The target is a gamma-glutamylcyclotransferase from Phaeodactylibacter sp.: MNTNLFVYGTLLQPLTTRVGQYLRGNSELLGDAFVPGRLHDLGRYPGLWYDAGSPKRIYGQVFRLYSPEQVLKALDHYEGIDPATPSQNEYRREEVLANLNLRPTRCWCYVLNHPPDGLPEIFCGNYLDYISGSGLHRDFLDTV

The starting design is a 63-residue minibinder: MRRPLEPAELLTADGRIVVISMKLFDLETGRPSDAAYERARELGVPDPQAVADAMERFLRLLQ

The predicted pose of the binder on its target:
Amino acid sequence: MNTNLFVYGTLLQPLTTRVGQYLRGNSELLGDAFVPGRLHDLGRYPGLWYDAGSPKRIYGQVFRLYSPEQVLKALDHYEGIDPATPSQNEYRREEVLANLNLRPTRCWCYVLNHPPDGLPEIFCGNYLDYISGSGLHRDFLDTV
Amino acid sequence: MRRPLEPAELLTADGRIVVISMKLFDLETGRPSDAAYERARELGVPDPQAVADAMERFLRLLQ
């Protein structure tokens, strides 16, 4: 199983969420990275529309998971992935190609399951920069 | 026999296993939000204790 995870939102270091702390206690941060796509504001947290052909960079971090099956199961529950209803889930977990220190790196990533038509775009592609101006996202981060 | 419920799993009255997003919970205070209870009812799980139990299983996982 692939051991790499790319995160771009509420799981980013240095956010102090409980789930983010769980990730960091069960993995090694390999570094800053980016993927091609678009980042959207879902109200209280972000979503990535992954698009290998996009010229836009979505910034995040790659973690190497010590126990990928265990950790990804916990994160699937955090992201609300119900395997019985794959078409209804907000996210799906798929492999993306992240640029990590100029190296193409295969990573698991929680990507939007449906086209994000009508959702506000986070044009800077950097969630940490974006949330400095968003009270709703900061309030959510205080709960998870 | 049905296996034990995994952390985010709920059991519906008609015997289905469904998953509730942990993003609907205040994991810092250990309380489901009003939205978590509403979502559970929509999924066919009106018992608030089942919602709280799912959260507790998830919190134990994070320890």

The target site includes a helical face bearing Lys73, Ala74, His77, Tyr78 and Glu79, the loop that follows it, a patch formed by Arg18, Val19 and Tyr22, and the stretch from Phe140 to Val144. The binder meets it with an early loop, its second strand, a loop containing residues 20 to 28, and its second helix. All structures and binding effects here are computed and would need confirming by experiment.

## Candidate 1: D26N

With D26N, predicted binding stays about where it was. Both aspartate and asparagine at this binder loop position rest against target Thr143, so the charge seems to matter little. Asp26 stays.

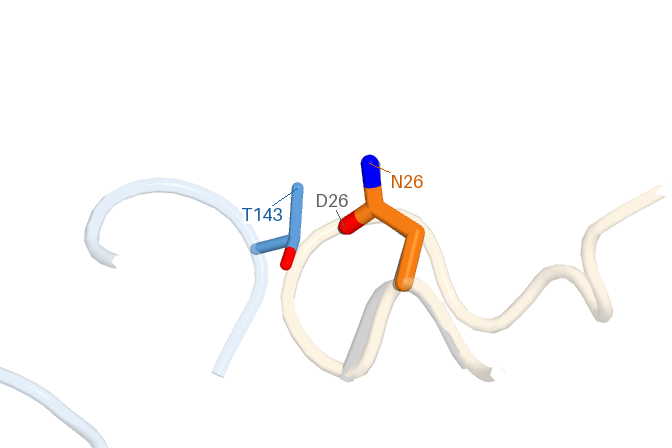
D26N beside target Thr143, with the old side chain gray, the new one orange and the target blue. Dashes in these pictures mark polar contacts in a single prediction; the text counts only contacts that most of the models share.

## Candidate 2: L27I and E28W

The change is L27I with E28W, and the modelled hold on the target is far looser. In the binder loop, Ile27 keeps its backbone hydrogen bond to target Thr143 but loses the one to Arg18. Trp28 spreads across target Thr17, Arg18, Gln21 and Thr143, giving up its own backbone bond to Thr143. The added surface apparently cannot make up for the lost bonds.

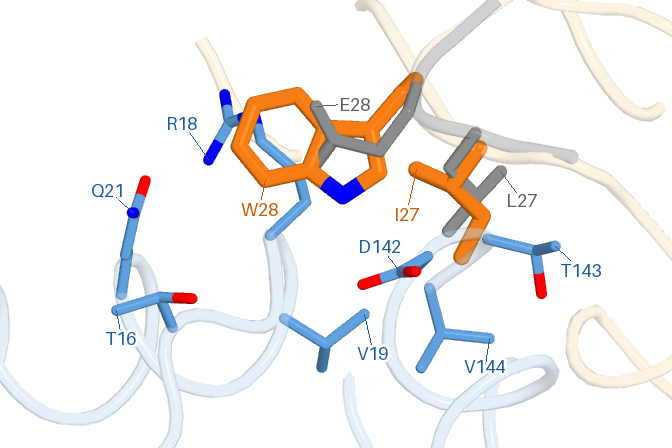
L27I and E28W among target residues including Arg18, Gln21, Thr143 and Val144.

## Candidate 3: M22L and L61E

The verdict on M22L with L61E is sharply reduced predicted binding. Binder Leu22 keeps the loop's backbone bond to target His77, but leans on that histidine where methionine lay against Tyr78. On the binder's second helix, Glu61 still touches target Ala74 and adds a hydrogen bond to His77. Losing the tyrosine contact may be the cost, though this pair cannot separate the two effects.

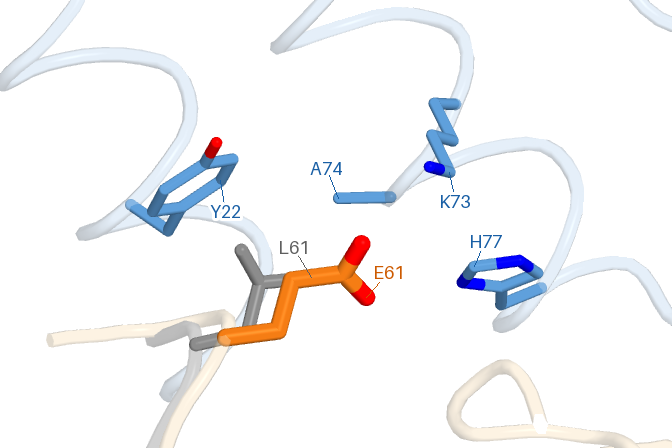
L61E with target Tyr22, Lys73, Ala74 and His77.

## Candidate 4: L62A

With L62A, computed binding falls steeply. Leu62, near the end of the binder's second helix, reaches target Arg18 and Tyr22, whereas alanine reaches only Arg18. Binder Phe58 also loses target Tyr78. A methyl group is probably too small to cover this patch, and new contacts elsewhere do not compensate.

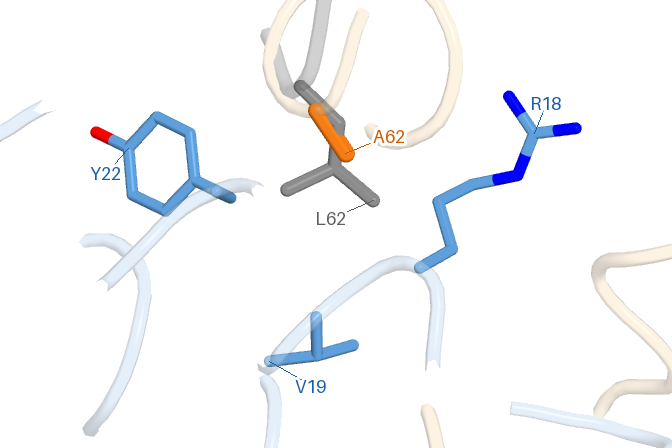
L62A facing target Arg18, Val19 and Tyr22.

## Candidate 5: L27V and L62V

Making L27V and L62V together leaves the predicted grip much weaker. Binder Val62 retains target Arg18 and Tyr22. Binder Val27 touches target Arg18 but loses the backbone bond to it, and neighbouring Glu28 loses its backbone bond to target Thr143. As with isoleucine, branching close to the main chain may unsettle this loop.

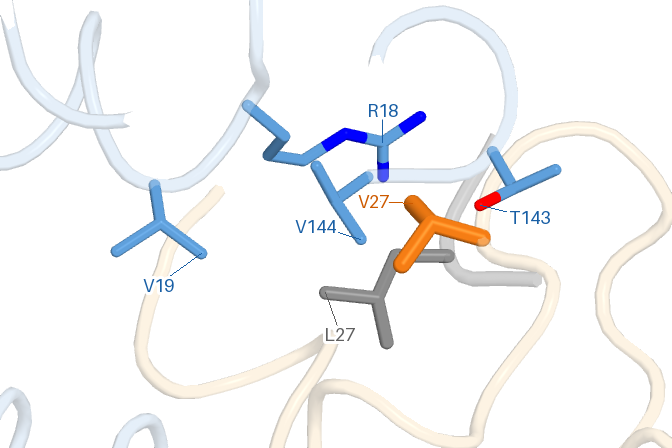
L27V with target Arg18, Val19, Thr143 and Val144.

## Candidate 6: E6W and A8H

For E6W with A8H, the prediction is greatly reduced binding. In the binder's early loop, Glu6 forms a salt bridge with target Lys73, and Ala8 sits against target His77. The variant cannot be placed reliably, so its contacts are unknown. Removing the charge pair or crowding the histidine could each be responsible.

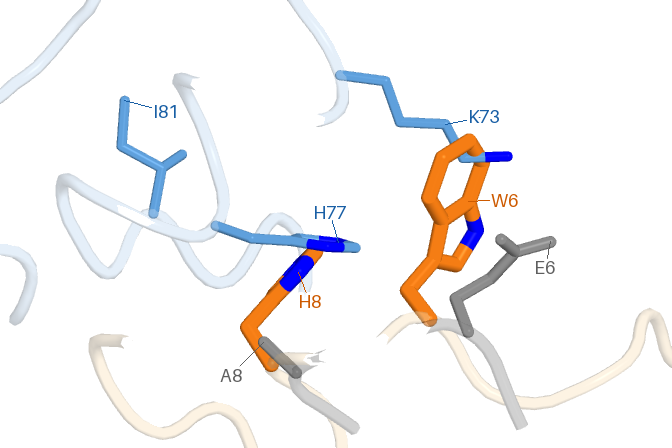
E6W and A8H laid onto the earlier design's pose, near target Lys73, His77 and Ile81.

## Candidate 7: P7E

Expected binding drops a long way with P7E. Binder Pro7 only grazes target His77, and the variant has no dependable pose, so contacts explain little. Proline may hold the early loop in shape, or glutamate may be unwelcome near the target's acidic residues.

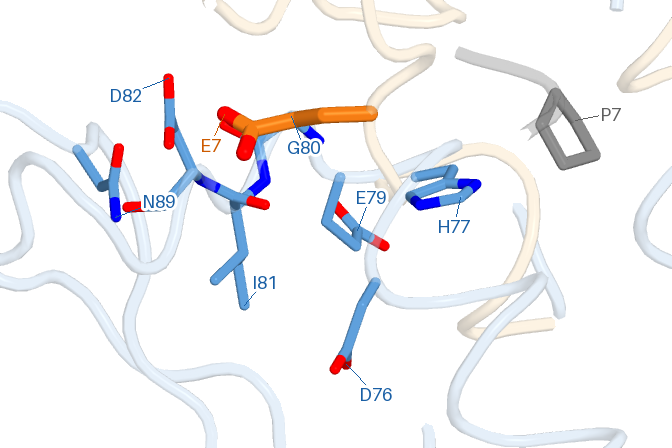
P7E overlaid on the earlier pose, with target residues including Asp76, His77, Glu79 and Asp82.

## Candidate 8: D26E

The substitution is D26E, and the predicted hold is tighter. Binder residue 26 still rests on target Thr143, and the gains lie elsewhere in its loop: Met22 adds contact with target His77, Lys23 makes a backbone bond with target Tyr78, and Leu27 settles against target Arg18. The extra methylene may let the loop seat better, which the same-length asparagine did not achieve. This becomes the best design so far, and D26E is carried forward.

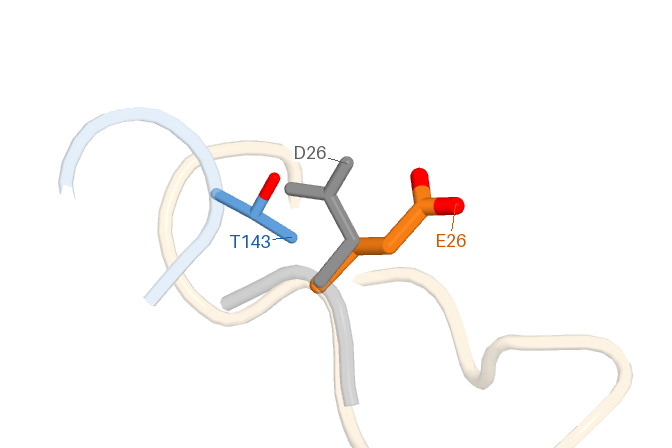
D26E next to target Thr143.

## Candidate 9: F58M

The computed verdict on F58M is much poorer binding. In the best design so far, Phe58 projects from the second helix onto target Val19, Ala74, His77 and Tyr78. Methionine makes no consistent contact with the target. Being hydrophobic seems insufficient here, and the broad, rigid ring is probably what fills the space.

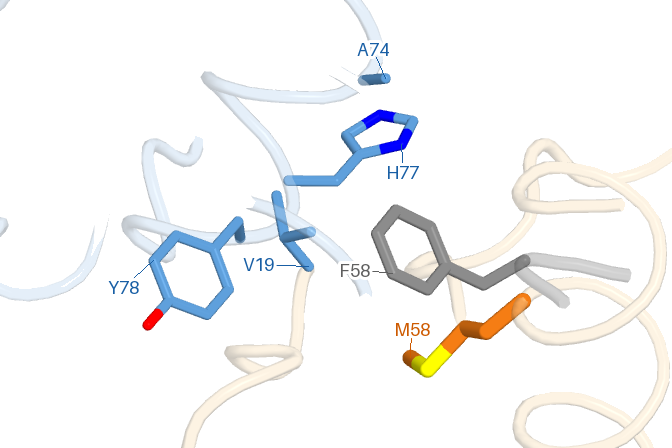
F58M amid target Val19, Ala74, His77 and Tyr78.

## Candidate 10: I20Y

With I20Y, predicted binding goes down markedly. Ile20, in the binder loop, hardly reaches target His77, and no trustworthy placement emerges for the variant. The contacts do not explain the loss, though a bulky ring might disturb the binder's own packing.

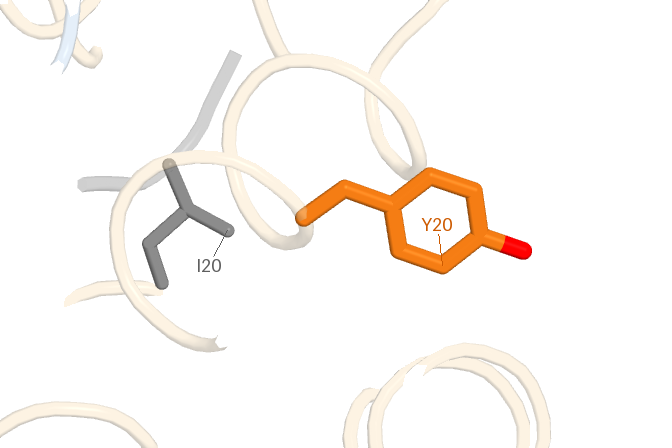
I20Y laid onto the earlier pose, with no target residue close enough to draw.

## Candidate 11: V19R and E28P

Introducing V19R and E28P greatly loosens the modelled hold. Binder Val19, on the second strand, touches target Ile81 and Asp82 and bonds to Asp82 through its backbone. Arginine trades that bond for hydrogen bonds to target His77 and the Ile81 backbone. Binder Pro28, lacking an amide hydrogen, loses the backbone bond to target Thr143. Binder residues 21 to 23 also lose their bonds to the target's His77 and Tyr78 backbone, suggesting that one or both substitutions displace the loop.

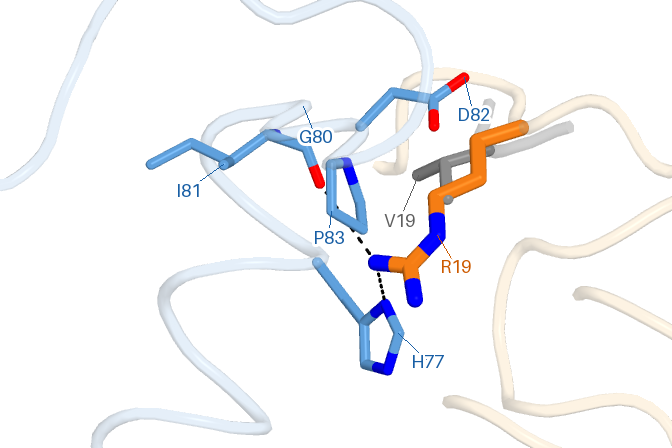
V19R with target His77, Gly80, Ile81, Asp82 and Pro83.

## Candidate 12: P7L and L59G

P7L with L59G is predicted to reduce binding severely. Binder Pro7 now lies against target His77, while Leu59 only brushes target Arg18. The variant's position is uncertain. Removing a loop proline and putting glycine into a helix could both make the binder less rigid, but neither can be singled out.

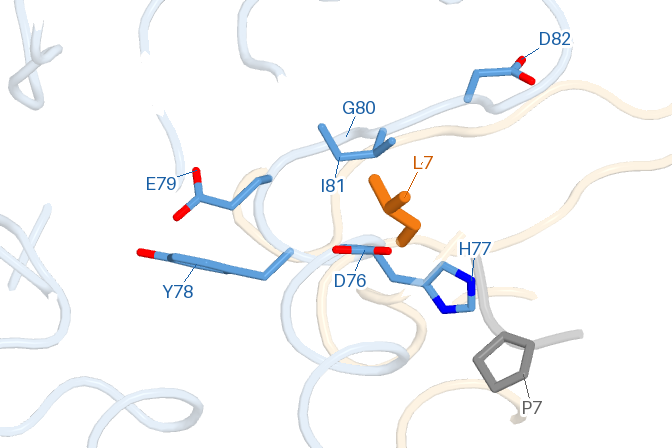
P7L superposed on the earlier pose, beside target Asp76 through Asp82.

## Candidate 13: F58Q

Computed binding falls heavily with F58Q. A polar amide replaces the binder ring that covers target Val19, Ala74, His77 and Tyr78, and no convincing complex results. Together with the methionine result, this suggests that a flexible chain, polar or not, is a poor stand-in for phenylalanine.

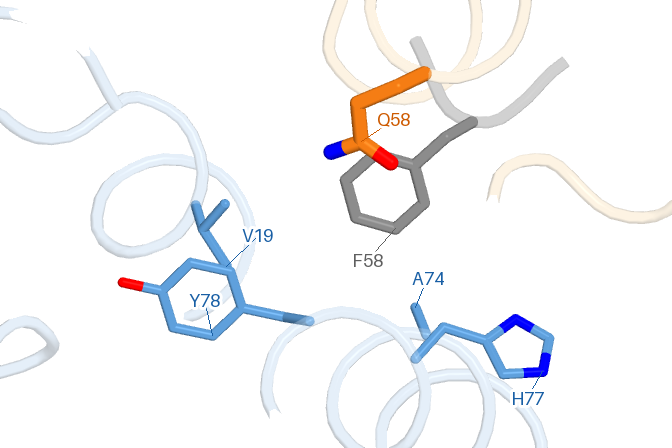
F58Q with target Val19, Ala74, His77 and Tyr78.

## Candidate 14: L62V

With L62V alone, the predicted hold is neither appreciably tighter nor looser. Unlike alanine, valine preserves contact with both target Arg18 and Tyr22, although binder Leu27 loses its contacts with Arg18. This points to L27V as the likelier problem in candidate 5, with the caveat that the background now includes D26E. Leu62 stays.

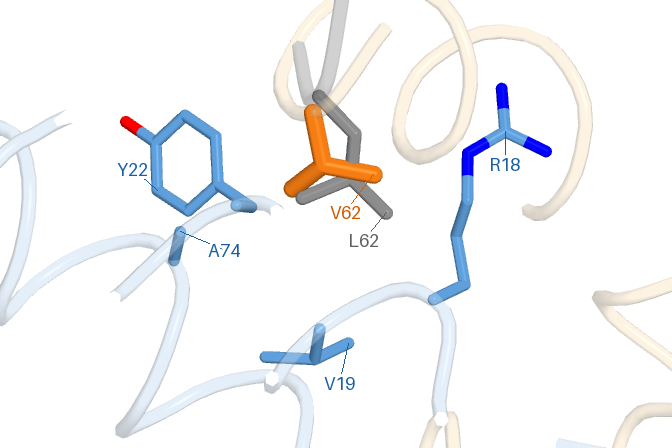
L62V facing target Arg18, Val19, Tyr22 and Ala74.

## Candidate 15: E28Q and L61E

The verdict on E28Q with L61E is improved predicted binding. Binder Gln28 keeps the backbone pairing with target Thr143 and adds hydrogen bonds to the backbones of target Thr16, Leu141, Asp142 and Val144. Its amide can donate to carbonyls, which a carboxylate cannot. Binder Glu61 keeps target Ala74 and bonds to His77, while binder Leu27 gains target Tyr78 and loses its bond to Arg18.

Neither substitution is tested alone, so the credit cannot be divided, but the tolerance of Glu61 here casts suspicion on M22L in candidate 3. Both E28Q and L61E join D26E in the best design so far.

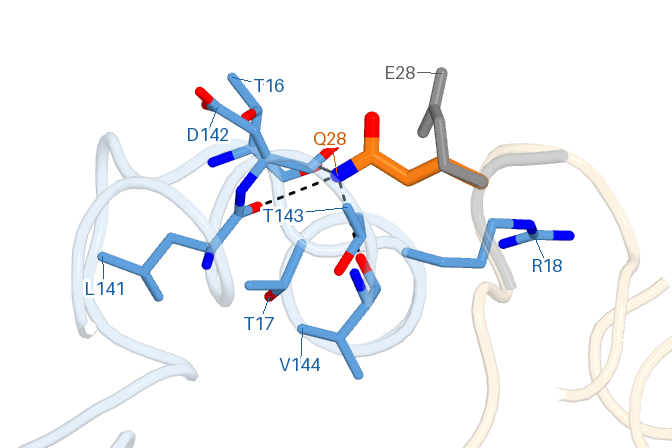
E28Q between target Thr16 to Arg18 and Leu141 to Val144.

## Candidate 16: M22F

With M22F, expected binding goes far down. Binder Met22 fits against target His77 and Tyr78 while its backbone bonds to His77. The variant cannot be positioned with confidence. A slim, unbranched chain may suit this spot in a way that neither phenylalanine nor leucine can copy.

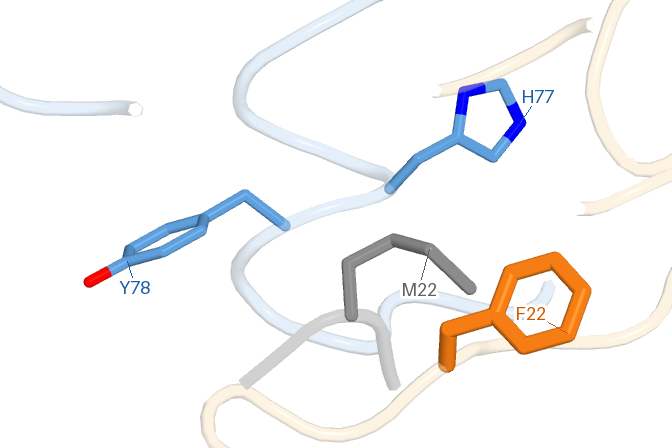
M22F beside target His77 and Tyr78.

## Candidate 17: K23D

The change is K23D, and the computed grip is far weaker. Binder Lys23 runs along target Tyr45, Tyr78 and Phe140, forming a salt bridge with Glu79 and a hydrogen bond to Tyr91. No reliable pose is found for the variant. Aspartate is presumably too short for that aromatic lining and would bring a like charge toward target Glu79.

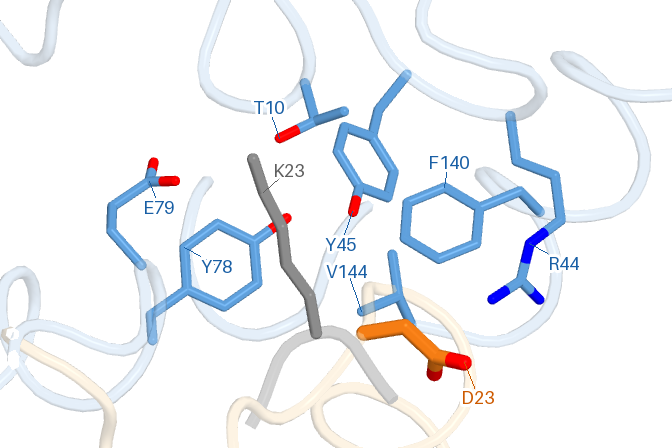
K23D laid onto the earlier pose, with target residues including Tyr45, Tyr78, Glu79 and Phe140.

## Candidate 18: Q28L

For Q28L, the modelled result is strongly reduced binding. Binder Gln28 links the target backbone at Thr16 with the segment from Leu141 to Val144, and a leucine side chain cannot make those hydrogen bonds. The variant's placement is unresolved, but losing that network is the likely cause. Gln28 stays.

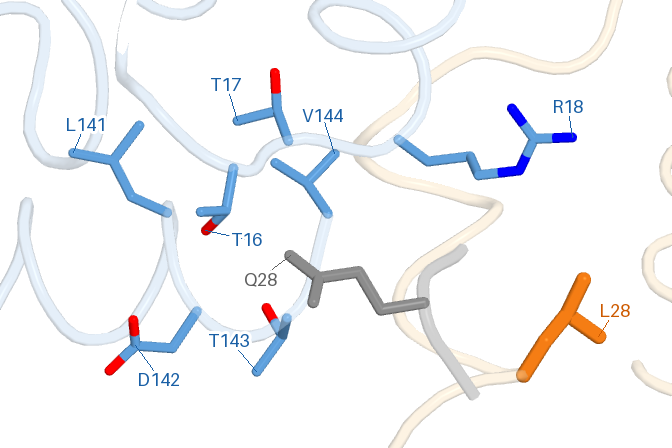
Q28L overlaid on the earlier pose, near target Thr16 to Arg18 and Leu141 to Val144.

## The resulting design

The best design overall is candidate 15, carrying D26E, E28Q and L61E. It is predicted to bind far better than the start, and its interface is modelled with confidence.

Its sequence is: MRRPLEPAELLTADGRIVVISMKLFELQTGRPSDAAYERARELGVPDPQAVADAMERFLRELQ

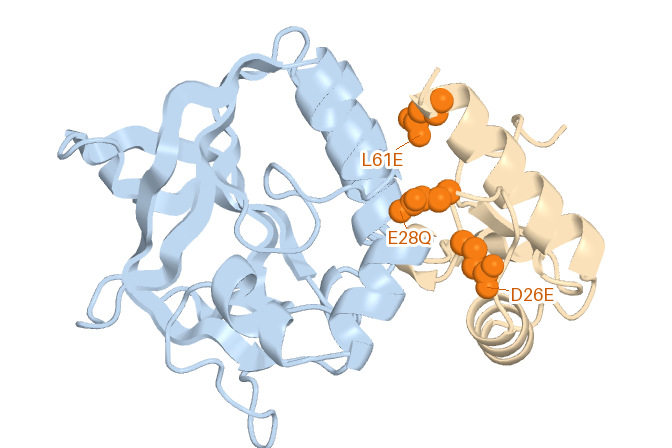
The final complex, with the target pale blue, the binder pale orange and the side chains from D26E, E28Q and L61E as orange spheres.

## What this target wants

The predictions favor a binder loop that pairs with the target backbone at His77, Tyr78 and Thr143. Along it, they prefer flexible methionine at 22, long, positive lysine at 23 to reach target Glu79, leucine at 27, and hydrogen-bonding glutamine at 28. Glutamate at 26 seems to help indirectly, by seating the loop.

On the binder's second helix, they favor aromatic Phe58 and a hydrophobic residue at 62 large enough to reach target Tyr22, either leucine or valine. Glutamate at 61 offers a bond to target His77, though a gain appears only alongside Gln28.

They argue against an acid at 23, leucine at 28, a ring at 22, a flexible chain at 58 and alanine at 62. Binder Pro7 and Ile20 are best kept despite their modest contacts. Less certainly, because the evidence comes from paired substitutions, the predictions favor retaining binder Glu6, Ala8, Val19 and Leu59, and avoiding beta-branched residues at 27 and tryptophan or proline at 28.